# Substitutions in a minibinder for Mini-ribonuclease 3

The starting design is a 63-residue helical minibinder that lays its second and third helices against Mini-ribonuclease 3 from a Bacillota bacterium. Nothing here rests on measurement: every structure and outcome is a computed prediction.

Target sequence: MTTPTSRADQVERLPAGVLAYVGDAVYELYVRVRLVQGGLRDLDELHRGAVMRVSAKAQARTLAQLDTFLRSDELEVARRARNAHTGRGPRNAAVLDYRHSTGFEAVLGYLYLLGREERLREVIEKALTIADAPPGGPGQ

Starting binder: MLTRREQFEELAKAYKKAIKTNPEFAEEFKHGLEAVKDVLENEDLDDDEMARMYRKIYRRIVL

Backbone model:
Amino acid sequence: MTTPTSRADQVERLPAGVLAYVGDAVYELYVRVRLVQGGLRDLDELHRGAVMRVSAKAQARTLAQLDTFLRSDELEVARRARNAHTGRGPRNAAVLDYRHSTGFEAVLGYLYLLGREERLREVIEKALTIADAPPGGPGQ
Amino acid sequence: MLTRREQFEELAKAYKKAIKTNPEFAEEFKHGLEAVKDVLENEDLDDDEMARMYRKIYRRIVL
């Protein structure tokens, strides 16, 4: 007799890279929609805005600021994705950014594949608020 | 067929060209170039991690 299979069991068994594969597309969609809703119409400006928000560096910083917002299961997913290759001394900053960005994207893929639409939107809205933080003061 | 290293070397060339031709975007493209260079210097990445990084970095310059 085979073990009963549930959506949650299947999603939790997915490799972290596969979860991040889904999360990459999910976040990019939300970012692009937000930029269009914000009034941008020029395709080059839309592309640049999206890249600045979905870059590994931006996502790594976003994940770091989400730490107290994420729930325990979400944090575990991020941890598993970041730690796929462990145990070296100091690493190049960009490689660390990409591992942390994989953690951020894995959380989004996890929530999406579980069908947790409301929680997914909450996490993405928090992430976009972090990414949209204005430079300097008023009048910029 | 390009090896993974050759793929990242071609990305480095593409990012250097993009910086020259798009000075108003230079900071974002310089960040991408730095990521490509770091991948080329890190010999303990496995093929799956390199494939994910290649795809993510490539999309940023093409799209």

From helix 3, the binder's Lys56, Arg59 and Arg60 reach an acidic patch formed by the target's Asp24, Glu28 and Glu105. The binder's Ala35, Met53 and Ile57 gather around target Tyr98. Each candidate is made from the template, meaning the best design so far, and is compared with it.

1. Binder Asp38 touches target Asn92 and Ala94, Glu49 forms a salt bridge with target Arg99, and Arg52 rests on target Gly17. Are D38Q, E49Y and R52Q together predicted to improve on the template? No, the two are roughly equal. The binder shifts, with Gln38 against target Asn92 and Val95, Tyr49 hydrogen-bonding to the target backbone at Ala81 and Arg82, and Gln52 meeting target Tyr21. These gains may simply offset losses such as the salt bridge.

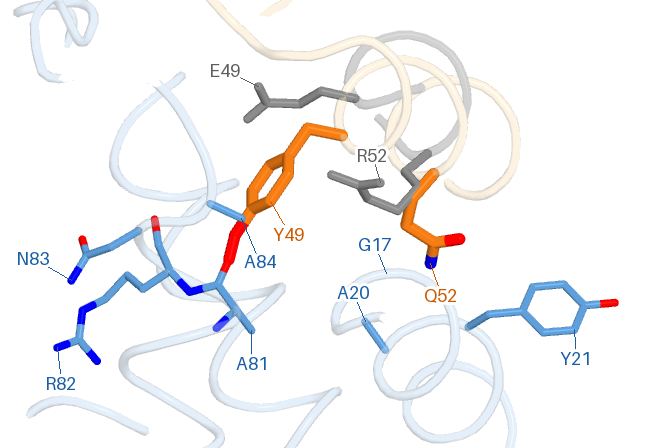
E49Y and R52Q near target Gly17, Tyr21, Ala81 and Arg82, with old side chains in gray, new ones in orange and target residues in blue. Throughout, dashed lines are the polar contacts of just the one model drawn; the text follows the consensus of the predictions, so the two can differ.

2. Glu41, in binder helix 2, has no lasting contact with the target. Does E41K weaken or strengthen the predicted grip? It weakens it, and the binder can no longer be placed reliably. No lost contact explains this, though the charge reversal may matter at longer range.

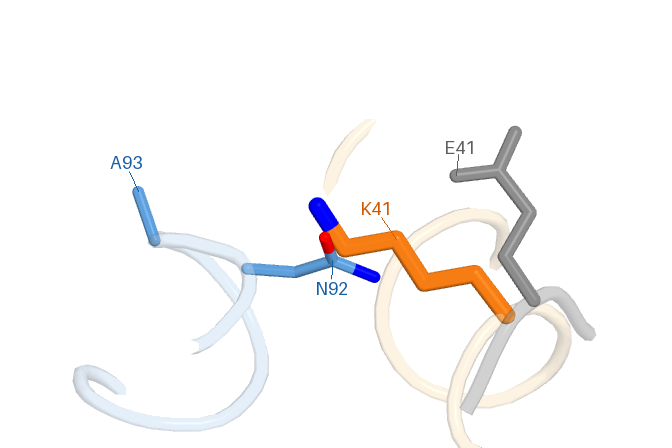
E41K, overlaid on the template's pose, near target Asn92 and Ala93.

3. Met53, in binder helix 3, lies against target Val95 and Tyr98. Is any binding benefit expected from M53R? None: it is a predicted liability, and the binding position becomes uncertain. A charged group probably sits poorly on this largely nonpolar surface.

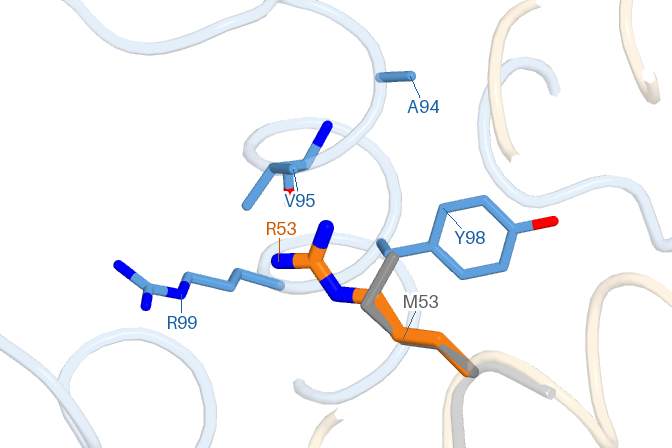
M53R, overlaid on the template's pose, near target Val95, Tyr98 and Arg99.

4. Binder Asp46 (in a loop) and Ile61 (in helix 3) make no regular contact, while the terminal Leu63 grazes target His47. Will the target be bound less tightly after D46S, I61V and L63Q? No, about equally tightly, by prediction. Gln63 hydrogen-bonds to target His47, and Ser46 and Val61 stay uninvolved. A bond at a mobile chain end may be worth little.

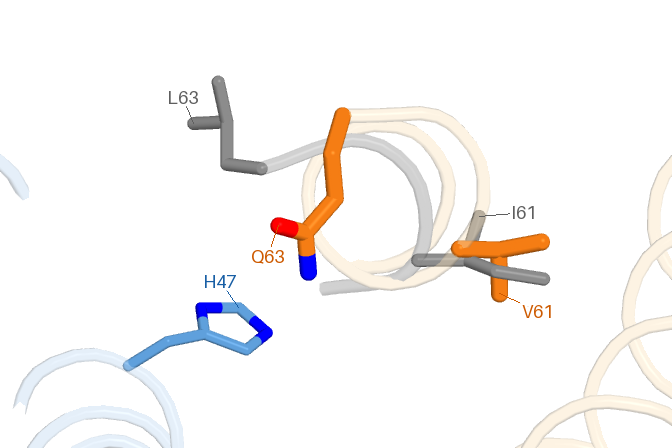
L63Q and I61V with target His47, the old binder overlaid on the new pose.

5. Binder Lys56 forms salt bridges with target Asp24 and Glu105 and hydrogen-bonds to target Gln59 and the Val54 backbone. Is K56E predicted to be an improvement? No, it is a step backward, with no dependable fit. The likely cause is repulsion, since an acid now faces the acids that held the lysine.

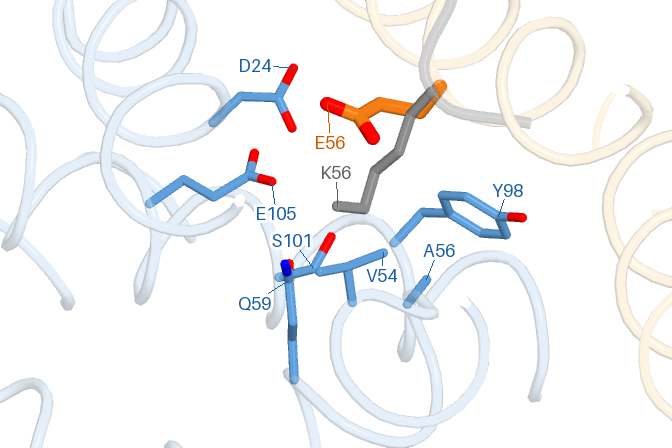
K56E among target Asp24, Gln59, Tyr98 and Glu105.

6. Asp38, in binder helix 2, sits against target Asn92 and hydrogen-bonds to the backbone of target Ala94. Does D38Y loosen or tighten the modelled hold? It loosens it, leaving the pose unresolved. Glutamine is tolerated here in candidate 1 without that bond, so the ring's bulk is the likelier problem.

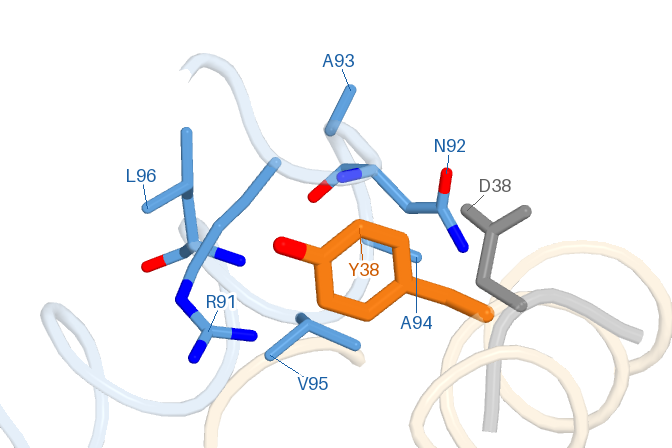
D38Y, overlaid on the template's pose, beside target Arg91, Asn92, Ala94 and Val95.

7. Val62, at the end of binder helix 3, only brushes target His47. Does V62T bring any predicted binding benefit? No benefit and no harm. Thr62 has no regular partner, which suggests that this position is peripheral.

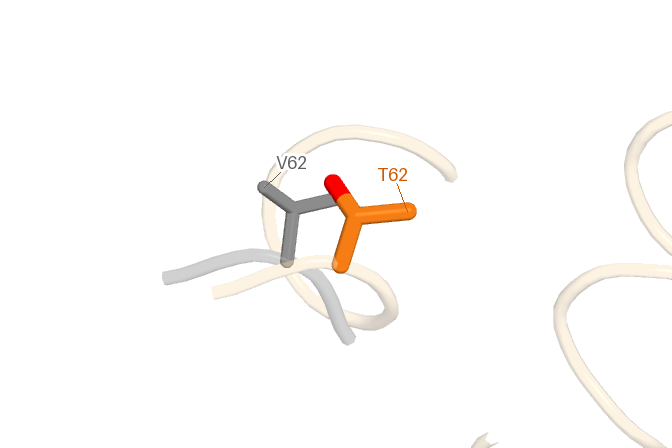
V62T, with no target residue close enough to draw.

8. Arg55, in binder helix 3, makes glancing contact with target Tyr21. Will the target be held less tightly after R55Y? No, the prediction is for tighter binding, and this candidate becomes the template. Tyr55 itself makes no persistent contact. Binder Phe25 gains target Val51, and binder His31 gains target Ala94 and Asp97, but the same gains bring no advantage in candidate 4, so the contacts leave this result unexplained.

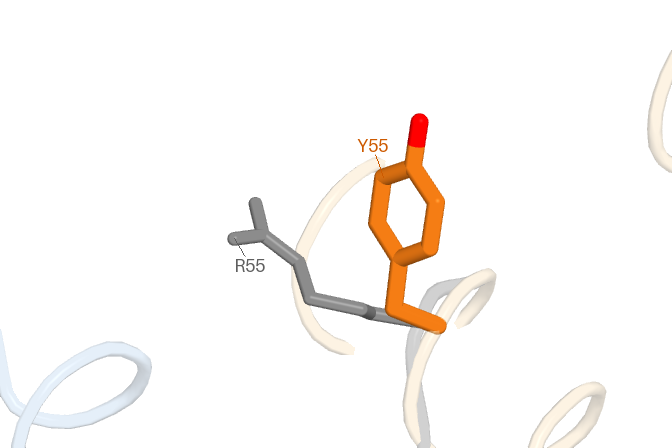
R55Y, the old binder overlaid on the new pose, with no target residue close enough to draw.

9. Glu24, in a binder loop, pairs with target Arg48, while binder Met53 and Lys56 both touch target Tyr98 and the lysine pairs with target Glu105. Are E24Q, M53Y and K56R predicted to improve on the template? No, they are a large step backward, with no trustworthy placement. Losing a salt bridge while crowding Tyr98 could explain it, but no single substitution can be blamed.

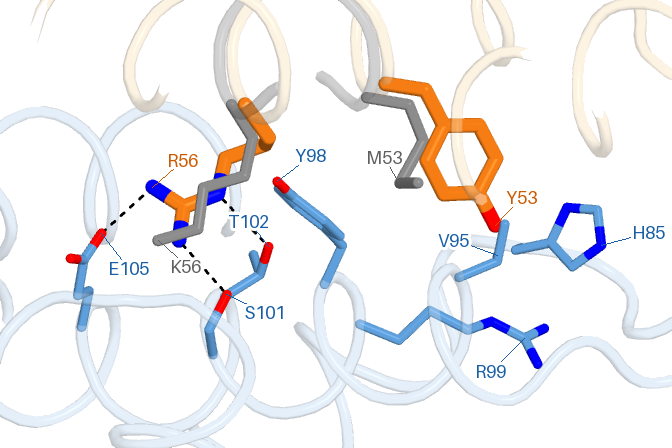
K56R and M53Y near target Val95, Tyr98, Ser101 and Glu105.

10. His31, in binder helix 2, nestles among target Lys57, Ala94 and Tyr98 and hydrogen-bonds to target Asp97. Binder Arg52 touches target Gly17, and binder Arg59 pairs with target Asp24 and Glu28. Do H31I, R52L and R59N weaken or strengthen the computed grip? They weaken it greatly, and no clear pose emerges. Removing the histidine's hydrogen bond and positive charge near the acidic patch may both contribute.

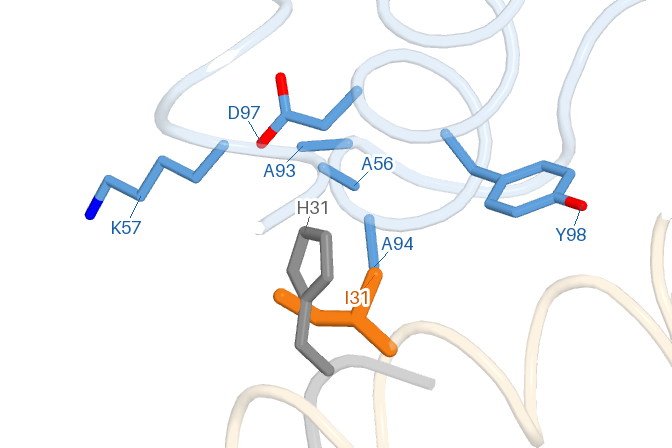
H31I among target Lys57, Ala94, Asp97 and Tyr98.

11. The binder's own Glu28, in helix 2, leans on target Ser55. Is there any predicted binding benefit from E28K? None: it is a severe liability, and the binder's position is left in doubt. The modest contact hardly explains that, but lysine may be repelled by the target's Arg48 and Lys57.

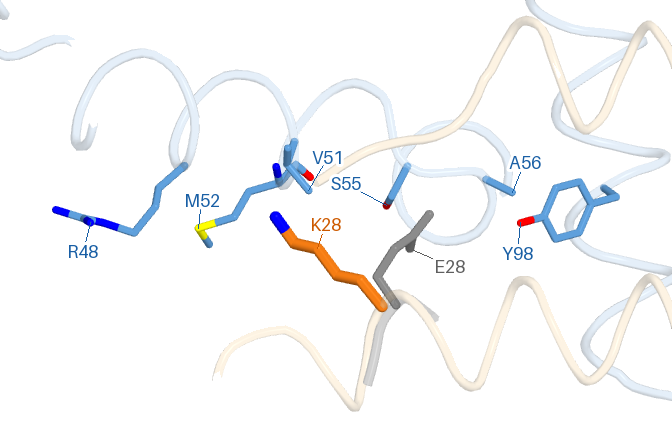
E28K, overlaid on the template's pose, near target Arg48, Val51 and Ser55.

12. Ala35, in binder helix 2, tucks against target Ala94, Val95 and Tyr98. Is the target expected to be bound less tightly after A35N? Yes, far less tightly, and without a convincing fit. This snug, nonpolar spot probably cannot take a larger, polar side chain.

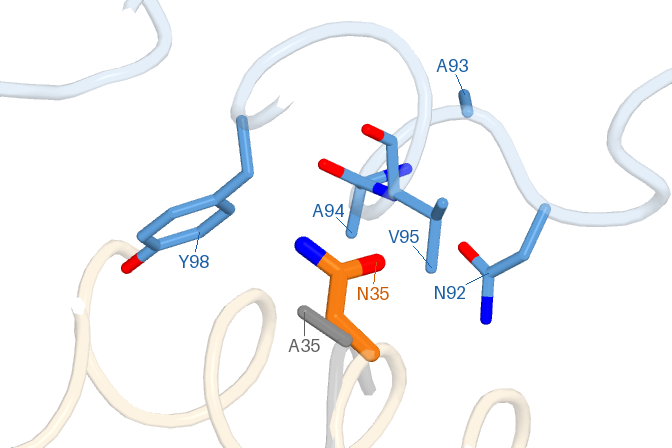
A35N, overlaid on the template's pose, against target Ala94, Val95 and Tyr98.

13. Ala14, in binder helix 1, has no regular target partner, binder Arg52 touches target Gly17, and binder Arg59 pairs with target Asp24 and Glu28. Are A14L, R52Y and R59K predicted to be an improvement? Yes, a large one, and all three pass into the template. Tyr52 fits against target Gly17, Ala20, Tyr21 and Thr102, hydrogen-bonding to the Ala20 backbone and Glu105. Lys59 keeps the salt bridges, Leu14 stays off the interface, and binder Tyr55 now meets target Tyr21 and hydrogen-bonds to target Asp24. Tyr52, with a ring to fill space and a hydroxyl to anchor it, is a plausible contributor, though it is never tested alone.

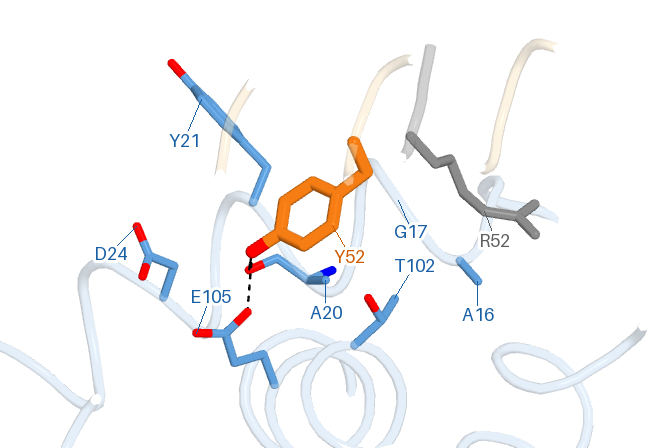
R52Y among target Gly17, Ala20, Tyr21, Thr102 and Glu105.

14. Binder Tyr55 engages target Tyr21 and Asp24, Lys56 bridges target Asp24 and Glu105, and Ile57 rests on target Tyr98. Do Y55R, K56R and I57N strengthen or weaken the predicted grip? They weaken it. Arg55 loses the tyrosine's contacts, Arg56 keeps the bridge to Glu105 but not to Asp24, and Asn57 hydrogen-bonds to Tyr98. The new bond apparently cannot cover the losses, although the three effects are not separable.

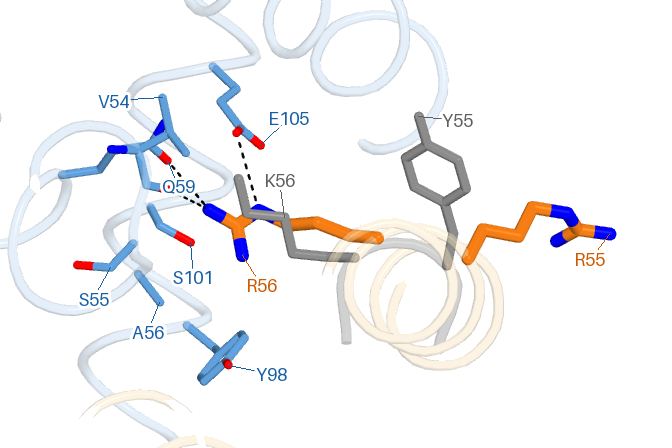
K56R and Y55R with target Val54, Gln59, Tyr98 and Glu105.

15. Glu49, early in binder helix 3, has no firm target contact in this template. Is any binding benefit expected from E49P? None: it is a major predicted liability, and the pose becomes unreliable. Tyrosine is tolerated here in candidate 1, so proline, which lacks a backbone NH, probably disturbs the helix itself.

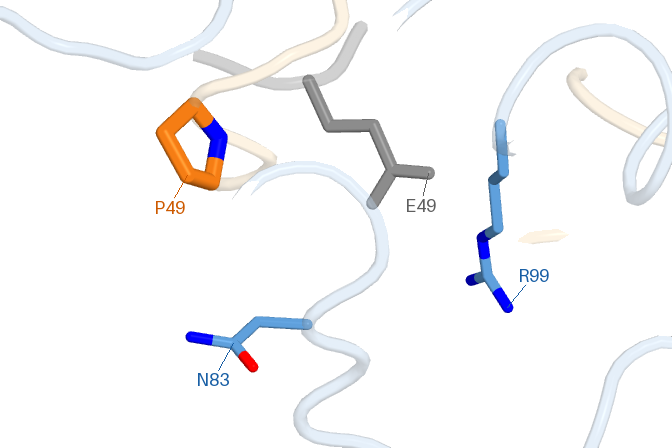
E49P, overlaid on the template's pose, near target Asn83 and Arg99.

16. Glu34, in binder helix 2, hydrogen-bonds through its backbone to target Asn92. Will the target be bound less tightly after E34N? No, modelled binding is about as tight, and the template stays. Asn34 merely skims target Ala94, suggesting that the earlier bond matters little.

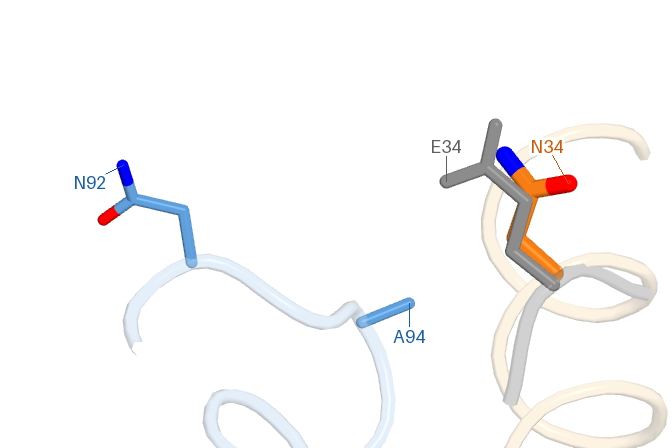
E34N beside target Asn92 and Ala94.

17. Ile57, in binder helix 3, lies against target Tyr98. Is I57L predicted to improve on the template? Yes, and it is kept. Leu57 touches the same tyrosine, while binder Lys56 loses its bond to the backbone of target Val54. The contacts do not explain the gain, though leucine generally suits a helix better and may fit the ring more comfortably.

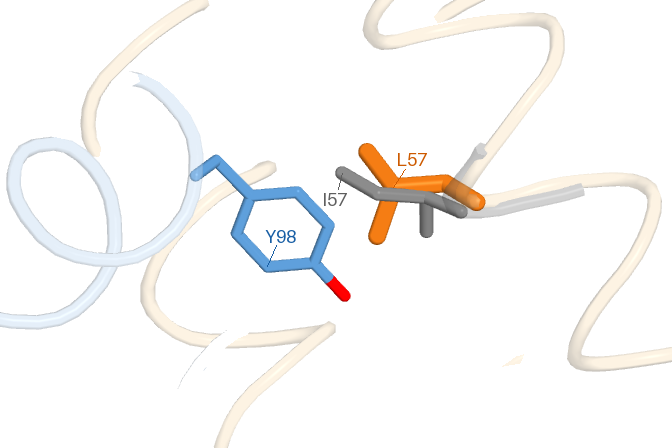
I57L against target Tyr98.

The best design overall is candidate 17, which carries A14L, R52Y, R55Y, I57L and R59K and is predicted to bind far better than the starting design.

Final binder: MLTRREQFEELAKLYKKAIKTNPEFAEEFKHGLEAVKDVLENEDLDDDEMAYMYYKLYKRIVL

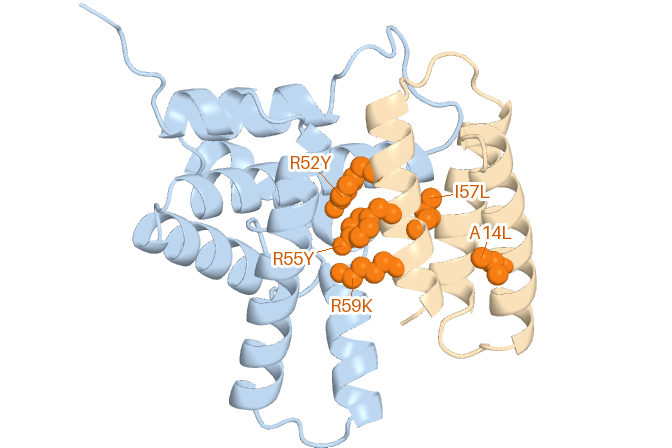
The whole final complex, with the target in pale blue, the binder in pale orange and side chains that differ from the start as orange spheres.

For this target, the predictions favor a binder whose helix 3 combines positive charge with aromatic rings. Lys56 and Lys59 face the target's acidic Asp24, Glu28 and Glu105, while tyrosines at binder positions 52 and 55 lie against target Tyr21 and hydrogen-bond into the same patch. Around target Tyr98, they favor nonpolar binder side chains of the appropriate size: a small Ala35, a flexible Met53, and leucine over isoleucine at 57.

The binder's supporting contacts come from His31 at target Asp97, Asp38 at target Arg91 and Asn92, Glu49 at target Arg99, and Glu24 and Phe25 around target Arg48. Its C-terminal tip appears tolerant of change. The predictions argue against reversing the charge at binder positions 28, 41 or 56, and against arginine at 53, a larger polar residue at 35, a bulky ring at 38 or proline at 49.